# Side-chain swaps in a nanobody designed against Spo0A

The target is the sporulation initiation factor Spo0A C-terminal domain-containing protein from Ruminococcus sp.

Target sequence: MKNIIKEAAKQNNVSVKEVHREIGAAIDEGMKCTDPYAIEFWKQFGGKKPTVEQFLKALSACVSSEISKA

Starting nanobody, numbered sequentially along the chain: QVQLVESGGGLVQAGGSLRLSCAASGSILLPYNMGWYRQAPGKERELVAAINLEDTTAYADSVKGRFTISRDNAKNTVYLQMNSLKPEDTAVYYCNFKTLSRFGGGVVAYDYWGKGTPVTVSS

Folding the sequences together gives this model.
Amino acid sequence: MKNIIKEAAKQNNVSVKEVHREIGAAIDEGMKCTDPYAIEFWKQFGGKKPTVEQFLKALSACVSSEISKA
Amino acid sequence: QVQLVESGGGLVQAGGSLRLSCAASGSILLPYNMGWYRQAPGKERELVAAINLEDTTAYADSVKGRFTISRDNAKNTVYLQMNSLKPEDTAVYYCNFKTLSRFGGGVVAYDYWGKGTPVTVSS
Repeated sequence: MKNIIKEAAKQNNVSVKEVHREIGAAIDEGMKCTDPYAIEFWKQFGGKKPTVEQFLKALSACVSSEISKA
Repeated sequence: QVQLVESGGGLVQAGGSLRLSCAASGSILLPYNMGWYRQAPGKERELVAAINLEDTTAYADSVKGRFTISRDNAKNTVYLQMNSLKPEDTAVYYCNFKTLSRFGGGVVAYDYWGKGTPVTVSS
């Protein structure tokens, strides 16, 4: 996770601290969302704000190896 | 404002190989999921392969062992190596990027799609 944030910072010509802050702010705003799908996503963190690293891992965990059976 | 450009499609004989590329142009803060989908005439679009920001991969059963997804993060590019091609692989192949991107004063999750690259496998 740390290398991923460093690469994002490099590619966007911003500091690692700024990338971390921007994603943290997006987490804060997402946790205020009243959409039922969003509420379900945030439940996995037990009502606590995840770290940026925990959030990115959760977003990436949606990679599926299964395809709907016909 | 991100655009995805697929390349590498075309006509190939069964048993042959193709390598698809998909390059993202524009500003992406962080791609967290990338993938390839395909749609044959008269069928629904289906997932072929996906890769996440930790390089965890997923494949459709019909392509396991024949197709390999990879990426070059420095170039915001995802690849699909397609080996041992079969006529059943004939379809339009679409790339997909799920990103965190700056928009409207904050960071937002976005879902971008390419226009598609046709692949025809002749018997």

All structures and binding effects described here are computed predictions, and none has been measured.

1. Following Ile51Phe and Leu100Trp, the binder is predicted to bind far less tightly than the starting design, which remains the baseline. Binder Leu100 in CDR3 originally rests on the hydrophobic target residues Ile23, Phe55 and Leu59, while Ile51 in CDR2 only grazes target Val63. The variant has no reliable docked structure. Tryptophan may be too bulky for that patch, although the phenylalanine could also be responsible.

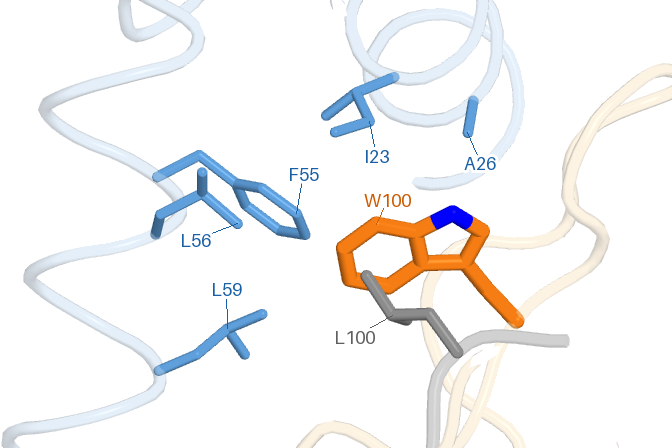
Leu100Trp beside target Ile23, Phe55 and Leu59, with the old side chain in gray, the new one in orange and target residues in blue. These views use one predicted model apiece and draw its polar contacts as dashes; the discussion ignores those that don't recur across predictions.

2. The prediction for Tyr32Leu with Ala109Val is a setback. In CDR1, binder Leu32 keeps the tyrosine's contact with target Leu59 and adds a backbone hydrogen bond to target Ser60. Val109 in CDR3 reaches that same leucine. However, the binder shifts: its Asn33 gains target Val63, Ser64 and Ile67, while its Leu29 loses target Val19 and its Asn52 loses target Ser60. These losses may outweigh the gains.

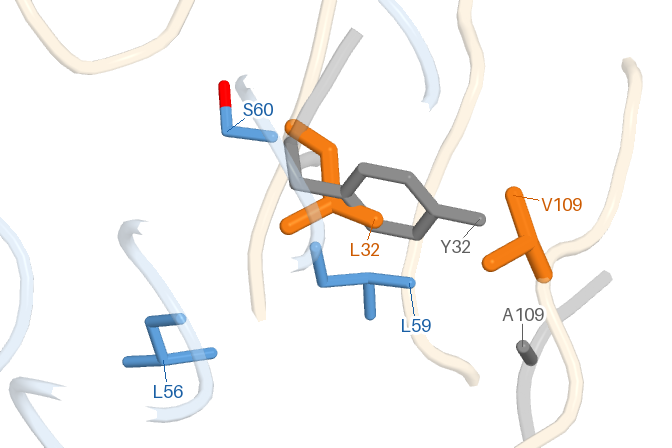
Tyr32Leu and Ala109Val, with target Leu56, Leu59 and Ser60.

3. After Leu30Met and Tyr32Glu, the binder is expected to hold the target far more loosely than the baseline does. Both CDR1 positions normally meet hydrophobic surface, with Leu30 on target Ile4 and Leu56, and Tyr32 on target Leu59. No convincing complex emerges. Burying a charged glutamate against leucine is probably costly, and the flexible methionine may also contribute.

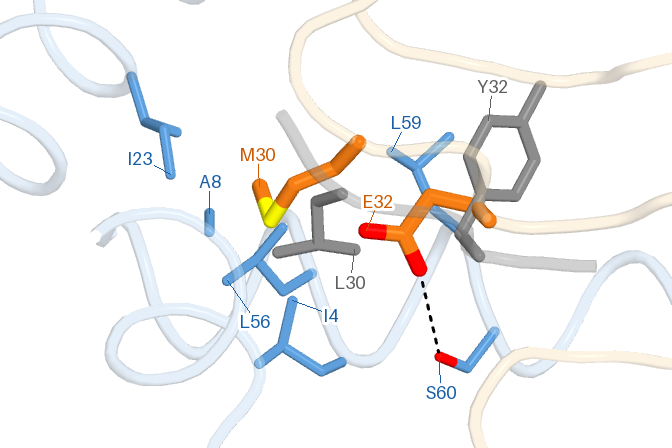
Leu30Met and Tyr32Glu, with target Ile4, Leu56 and Leu59.

4. The model estimates that Pro31Ile, Thr56Val and Val107Ala leave binding about unchanged, and the baseline stays. Neither Ile31 nor Val56 of the binder makes a lasting contact. In CDR3, alanine gives up Val107's packing against target Glu22 and Ala26 but forms a backbone-to-backbone hydrogen bond with that glutamate. Binder Ala58 also gains target Ile67. The valine's packing therefore seems replaceable.

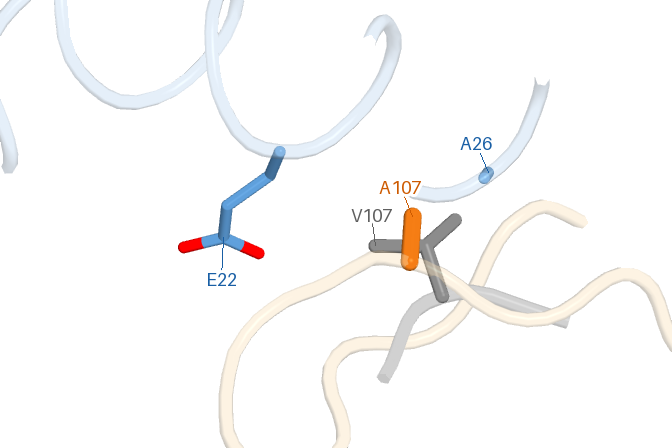
Val107Ala, with target Glu22 and Ala26.

5. Given Leu30Phe, Asn33Gln and Tyr59His, the variant is expected to fall far short of the baseline in binding. It cannot be placed on the target with confidence. In the baseline, binder Asn33 only brushes the target helix around Val63, and binder Tyr59 has no steady contact. Leu30 is the most engaged of the three, so a rigid ring crowding target Ile4 and Leu56 is a plausible cause.

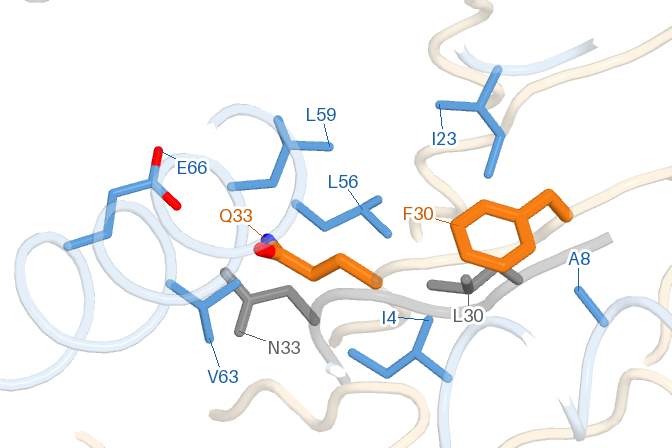
Leu30Phe and Asn33Gln, with target Ile4, Leu56, Leu59 and Val63.

6. In terms of predicted binding, Leu53Ile with Phe103Val is neither a gain nor a loss, and is not kept. In CDR2, isoleucine preserves the leucine's contacts with target Met1, Ile4 and Ser60 and adds target Leu56, while binder Leu29 gains target Ala8. CDR3 position 103 has no stable contact before or after. Either aliphatic shape appears to suit position 53.

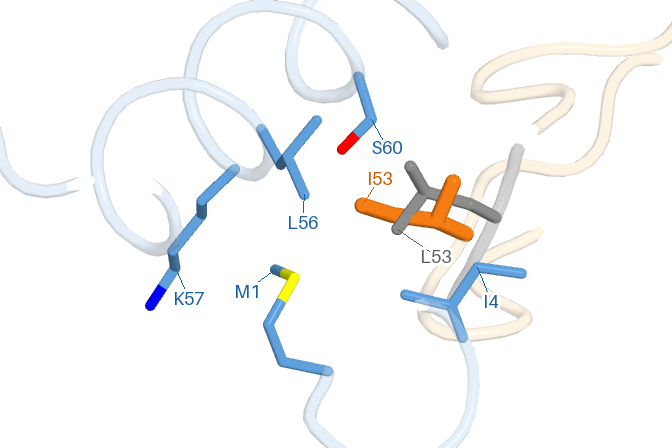
Leu53Ile, with target Met1, Ile4, Leu56 and Ser60.

7. Following Ser27Arg and Leu30Phe, the binder is predicted to bind much less tightly than the baseline. Its Ser27 in CDR1 originally has only a glancing contact with target Asn12, and the variant again lacks a credible pose. This repeat with a different partner swap strengthens the suspicion that phenylalanine fits poorly against target Ile4 and Leu56, though the arginine is not cleared.

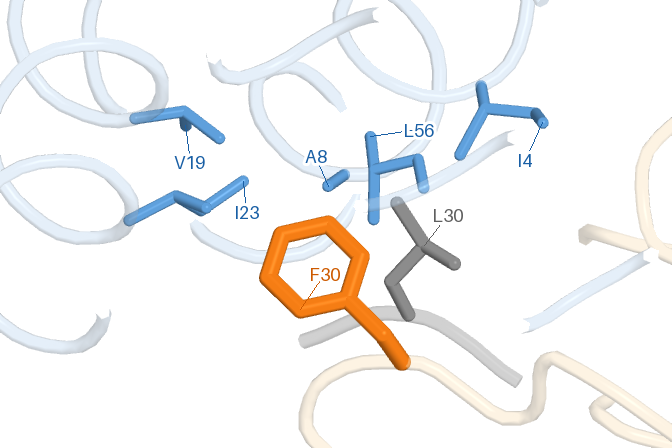
Leu30Phe, with target Ile4, Ala8, Val19, Ile23 and Leu56.

8. The computed result for Leu29Ser, Leu53Arg and Ala58Tyr is a large setback. The swaps remove two binder leucines, one lying against target Asn12 and Val19 and the other against target Met1, Ile4 and Ser60. They also enlarge a CDR2 alanine at the edge of target Val63 and Ser64. No dependable bound arrangement is found. Polar or charged groups probably cover the nonpolar surface poorly, but the individual effects cannot be separated.

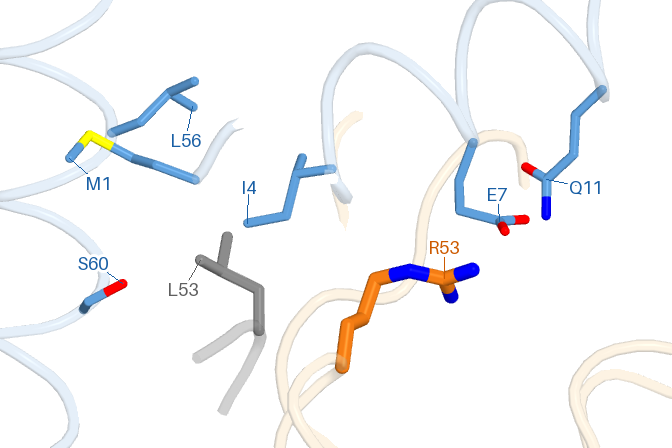
Leu53Arg, with target Met1, Ile4 and Ser60.

9. After Leu30Ile and Tyr32Leu, the binder is expected to hold the target more tightly, and this variant becomes the baseline. Binder Ile30 retains target Ile4 and Leu56 and also reaches target Ile23. Binder Leu32 spans target Leu56 and Leu59, with a backbone hydrogen bond to target Ser60. Binder Ser27 and Asn33 gain hydrogen bonds to target Asn12 and Ser60, respectively, although binder Leu53, Glu54 and Leu100 each lose some packing. The two aliphatic side chains seem to fit the helical surface well together. Tyr32Leu also appears in the less favorable variant 2, so its value may depend on the accompanying swap.

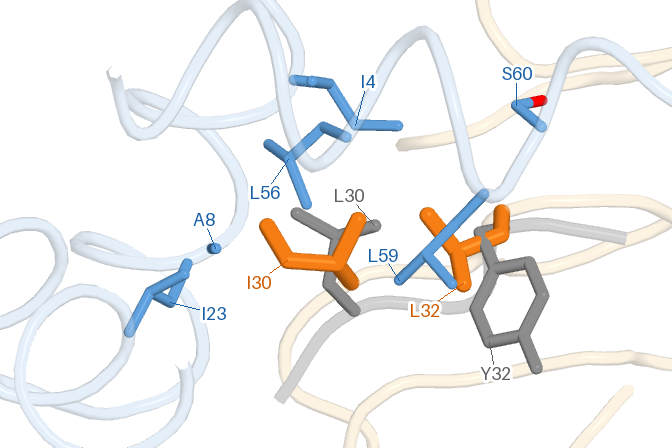
Leu30Ile and Tyr32Leu, with target Ile4, Ile23, Leu56, Leu59 and Ser60.

10. The model estimates that Ile30Phe, Pro31Asn and Leu32Pro sharply diminish binding. These swaps rewrite the CDR1 segment that covers target Ile4, Ile23, Leu56 and Leu59, and the resulting pose is too uncertain to interpret. Proline lacks a backbone NH and restricts loop shape, which could disrupt the hydrogen bond from position 32 to target Ser60. Phenylalanine at position 30 again accompanies a large predicted loss.

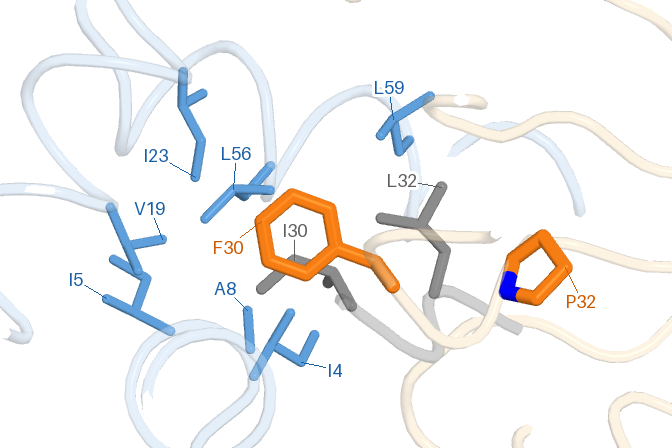
Ile30Phe and Leu32Pro, with target Ile4, Ile23, Leu56 and Leu59.

11. Given Phe103Val, Gly106Ser and Tyr110Gln, the variant is expected to surpass the baseline in binding, and all three swaps are carried forward. None of these CDR3 positions touches the target steadily, before or after. Elsewhere, binder Asn33 and Lys98 gain target Ile67, and binder Asn52 forms a hydrogen bond to target Ser64. Binder Pro31 and Ala58 lose packing, and Asn33 loses its bond to target Ser60. Direct contacts do not explain the gain, which may reflect a change in loop conformation.

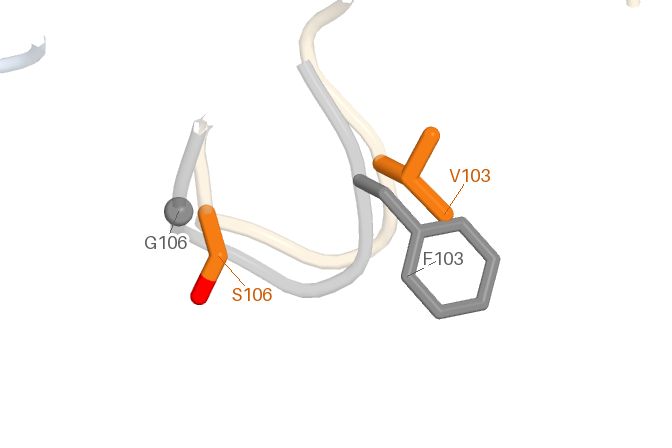
Phe103Val and Gly106Ser, with no target residue near enough to be drawn.

12. In terms of predicted binding, Ser27Lys, Leu29Thr and Val107Phe are a long step backward. Binder Lys27 loses the serine's hydrogen bond to target Asn12. Thr29 bonds to that asparagine and keeps target Ala8, but gives up the leucine's packing on target Val19 and Ile23. Binder Phe107 stays on target Glu22 and trades target Ala26 for Ile23. Binder Ile30 also loses target Ile23, and the backbone bonds from binder Ile28 to target Asn12 and from framework Asn73 to target Gln11 disappear. The new contacts apparently cannot compensate for a loosened CDR1.

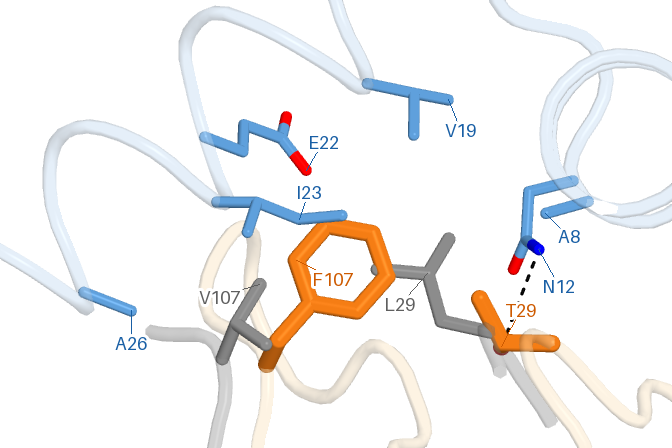
Leu29Thr and Val107Phe, with target Ala8, Asn12, Val19, Glu22, Ile23 and Ala26.

13. Following Glu54Gln and Leu100Val, the binder is predicted to bind far less tightly, and no trustworthy complex is obtained. In the baseline, Glu54 in CDR2 lies against target Lys57, and binder Leu100 against target Leu59. Glutamine removes a negative charge beside the lysine, while valine may be too short to reach the leucine. Either change could matter.

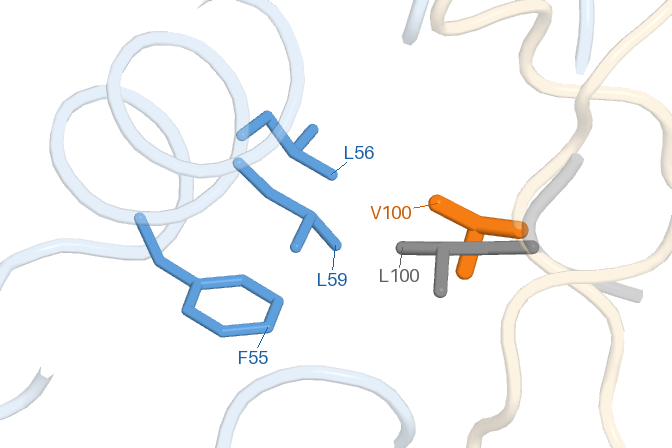
Leu100Val, with target Phe55, Leu56 and Leu59.

14. The prediction for Ile28Thr, Ile30Val and Asn33His is a major setback. All three CDR1 positions engage the target in the baseline: Ile28 bonds through its backbone to target Asn12, Ile30 covers target Ile4, Ile23 and Leu56, and Asn33 meets target Val63 and Ile67. The variant's placement is unresolved. Valine may underfill its hydrophobic site, or histidine may crowd the neighboring helix.

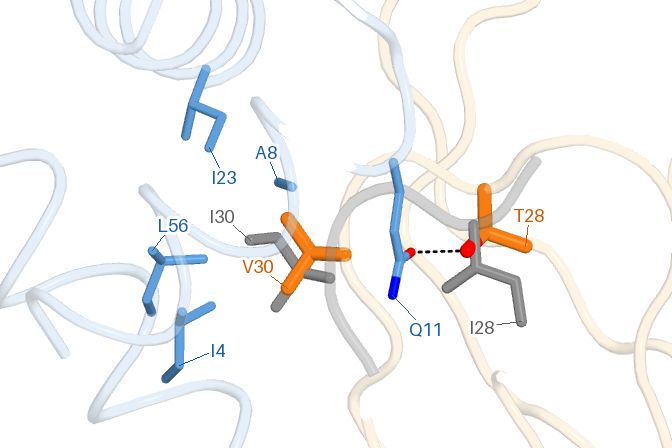
Ile30Val and Ile28Thr, with target Ile4, Gln11, Ile23 and Leu56.

15. After Leu32Phe and Leu100Val, the binder is expected to hold the target much more loosely than the baseline does. Binder Phe32 keeps target Leu59 and the backbone bond to target Ser60, but no longer packs against that serine. Binder Val100 only skims target Ile23, Leu56 and Leu59, supporting the idea that it is too short. Binder Ser27 also loses its bond to target Asn12, and binder Asn33 and Lys98 leave target Ile67.

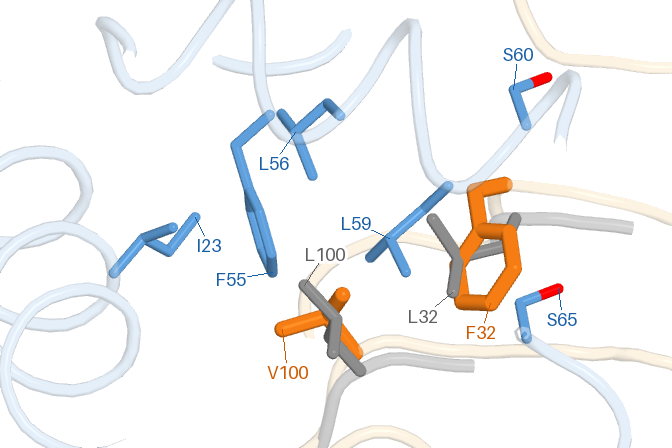
Leu32Phe and Leu100Val, with target Ile23, Leu56, Leu59 and Ser60.

16. The model estimates that Leu32Phe with Arg102Leu greatly diminishes binding. Binder Phe32 retains only target Leu59. In CDR3, Leu102 contacts target Asn12 but forfeits the arginine's salt bridge with target Glu22. Binder Asn52 and Leu53 gain contacts, yet binder Leu29 and Ile30 lose target Ile23, and binder Asn33 again loses target Ile67. Both the missing charge pair and a CDR1 displaced by the ring are plausible causes.

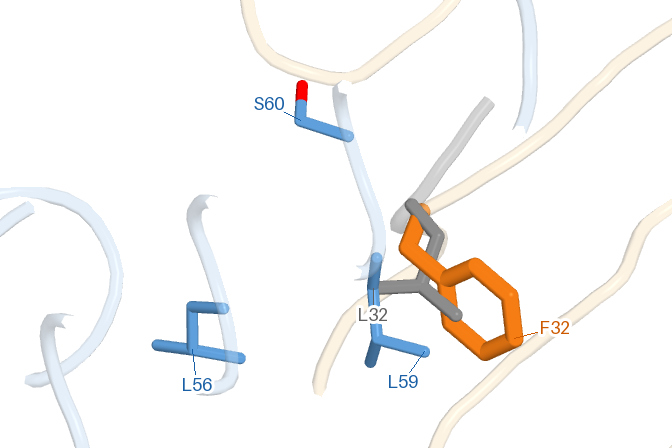
Leu32Phe, with target Leu56, Leu59 and Ser60.

The best design is variant 11, which carries Leu30Ile, Tyr32Leu, Phe103Val, Gly106Ser and Tyr110Gln. It has a confidently modelled interface and is predicted to bind far better than the starting nanobody.

Final sequence: QVQLVESGGGLVQAGGSLRLSCAASGSILIPLNMGWYRQAPGKERELVAAINLEDTTAYADSVKGRFTISRDNAKNTVYLQMNSLKPEDTAVYYCNFKTLSRVGGSVVAQDYWGKGTPVTVSS

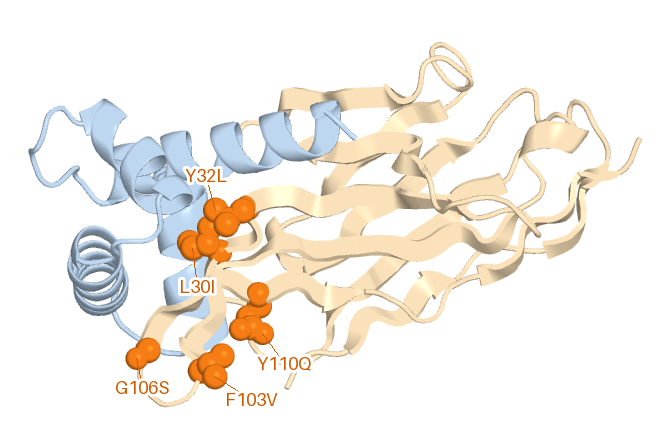
The final complex, with the target in pale blue, the binder in pale orange and the side chains that differ from the start as orange spheres.

The predictions favor medium-sized aliphatic side chains across the target's hydrophobic helical face. Binder Leu29 covers target Ala8, Val19 and Ile23, Ile30 covers target Ile4, Ile23 and Leu56, and Leu32 and Leu100 share target Leu59. Leucine, or isoleucine in the earlier background, suits binder position 53 beside target Met1 and Ser60.

Around this core, the favored design keeps polar contacts. Binder Ser27 and the Ile28 backbone bond to target Asn12, and framework residues 73, 74 and 76 bond to target Gln11. The backbones of binder residues 32 and 53 bond to target Ser60, binder Asn52 bonds to target Ser64, and binder Arg102 pairs with target Glu22. Binder Asn33, Leu47 and Lys98 cover target Ile67.

The predictions disfavor aromatic rings at binder position 30, phenylalanine, glutamate or proline at 32, small polar residues at 29, arginine at 53, and either valine or tryptophan at 100. Noncontacting CDR3 positions appear to offer more room for improvement. Because every variant combines several swaps, these single-position preferences remain inferences.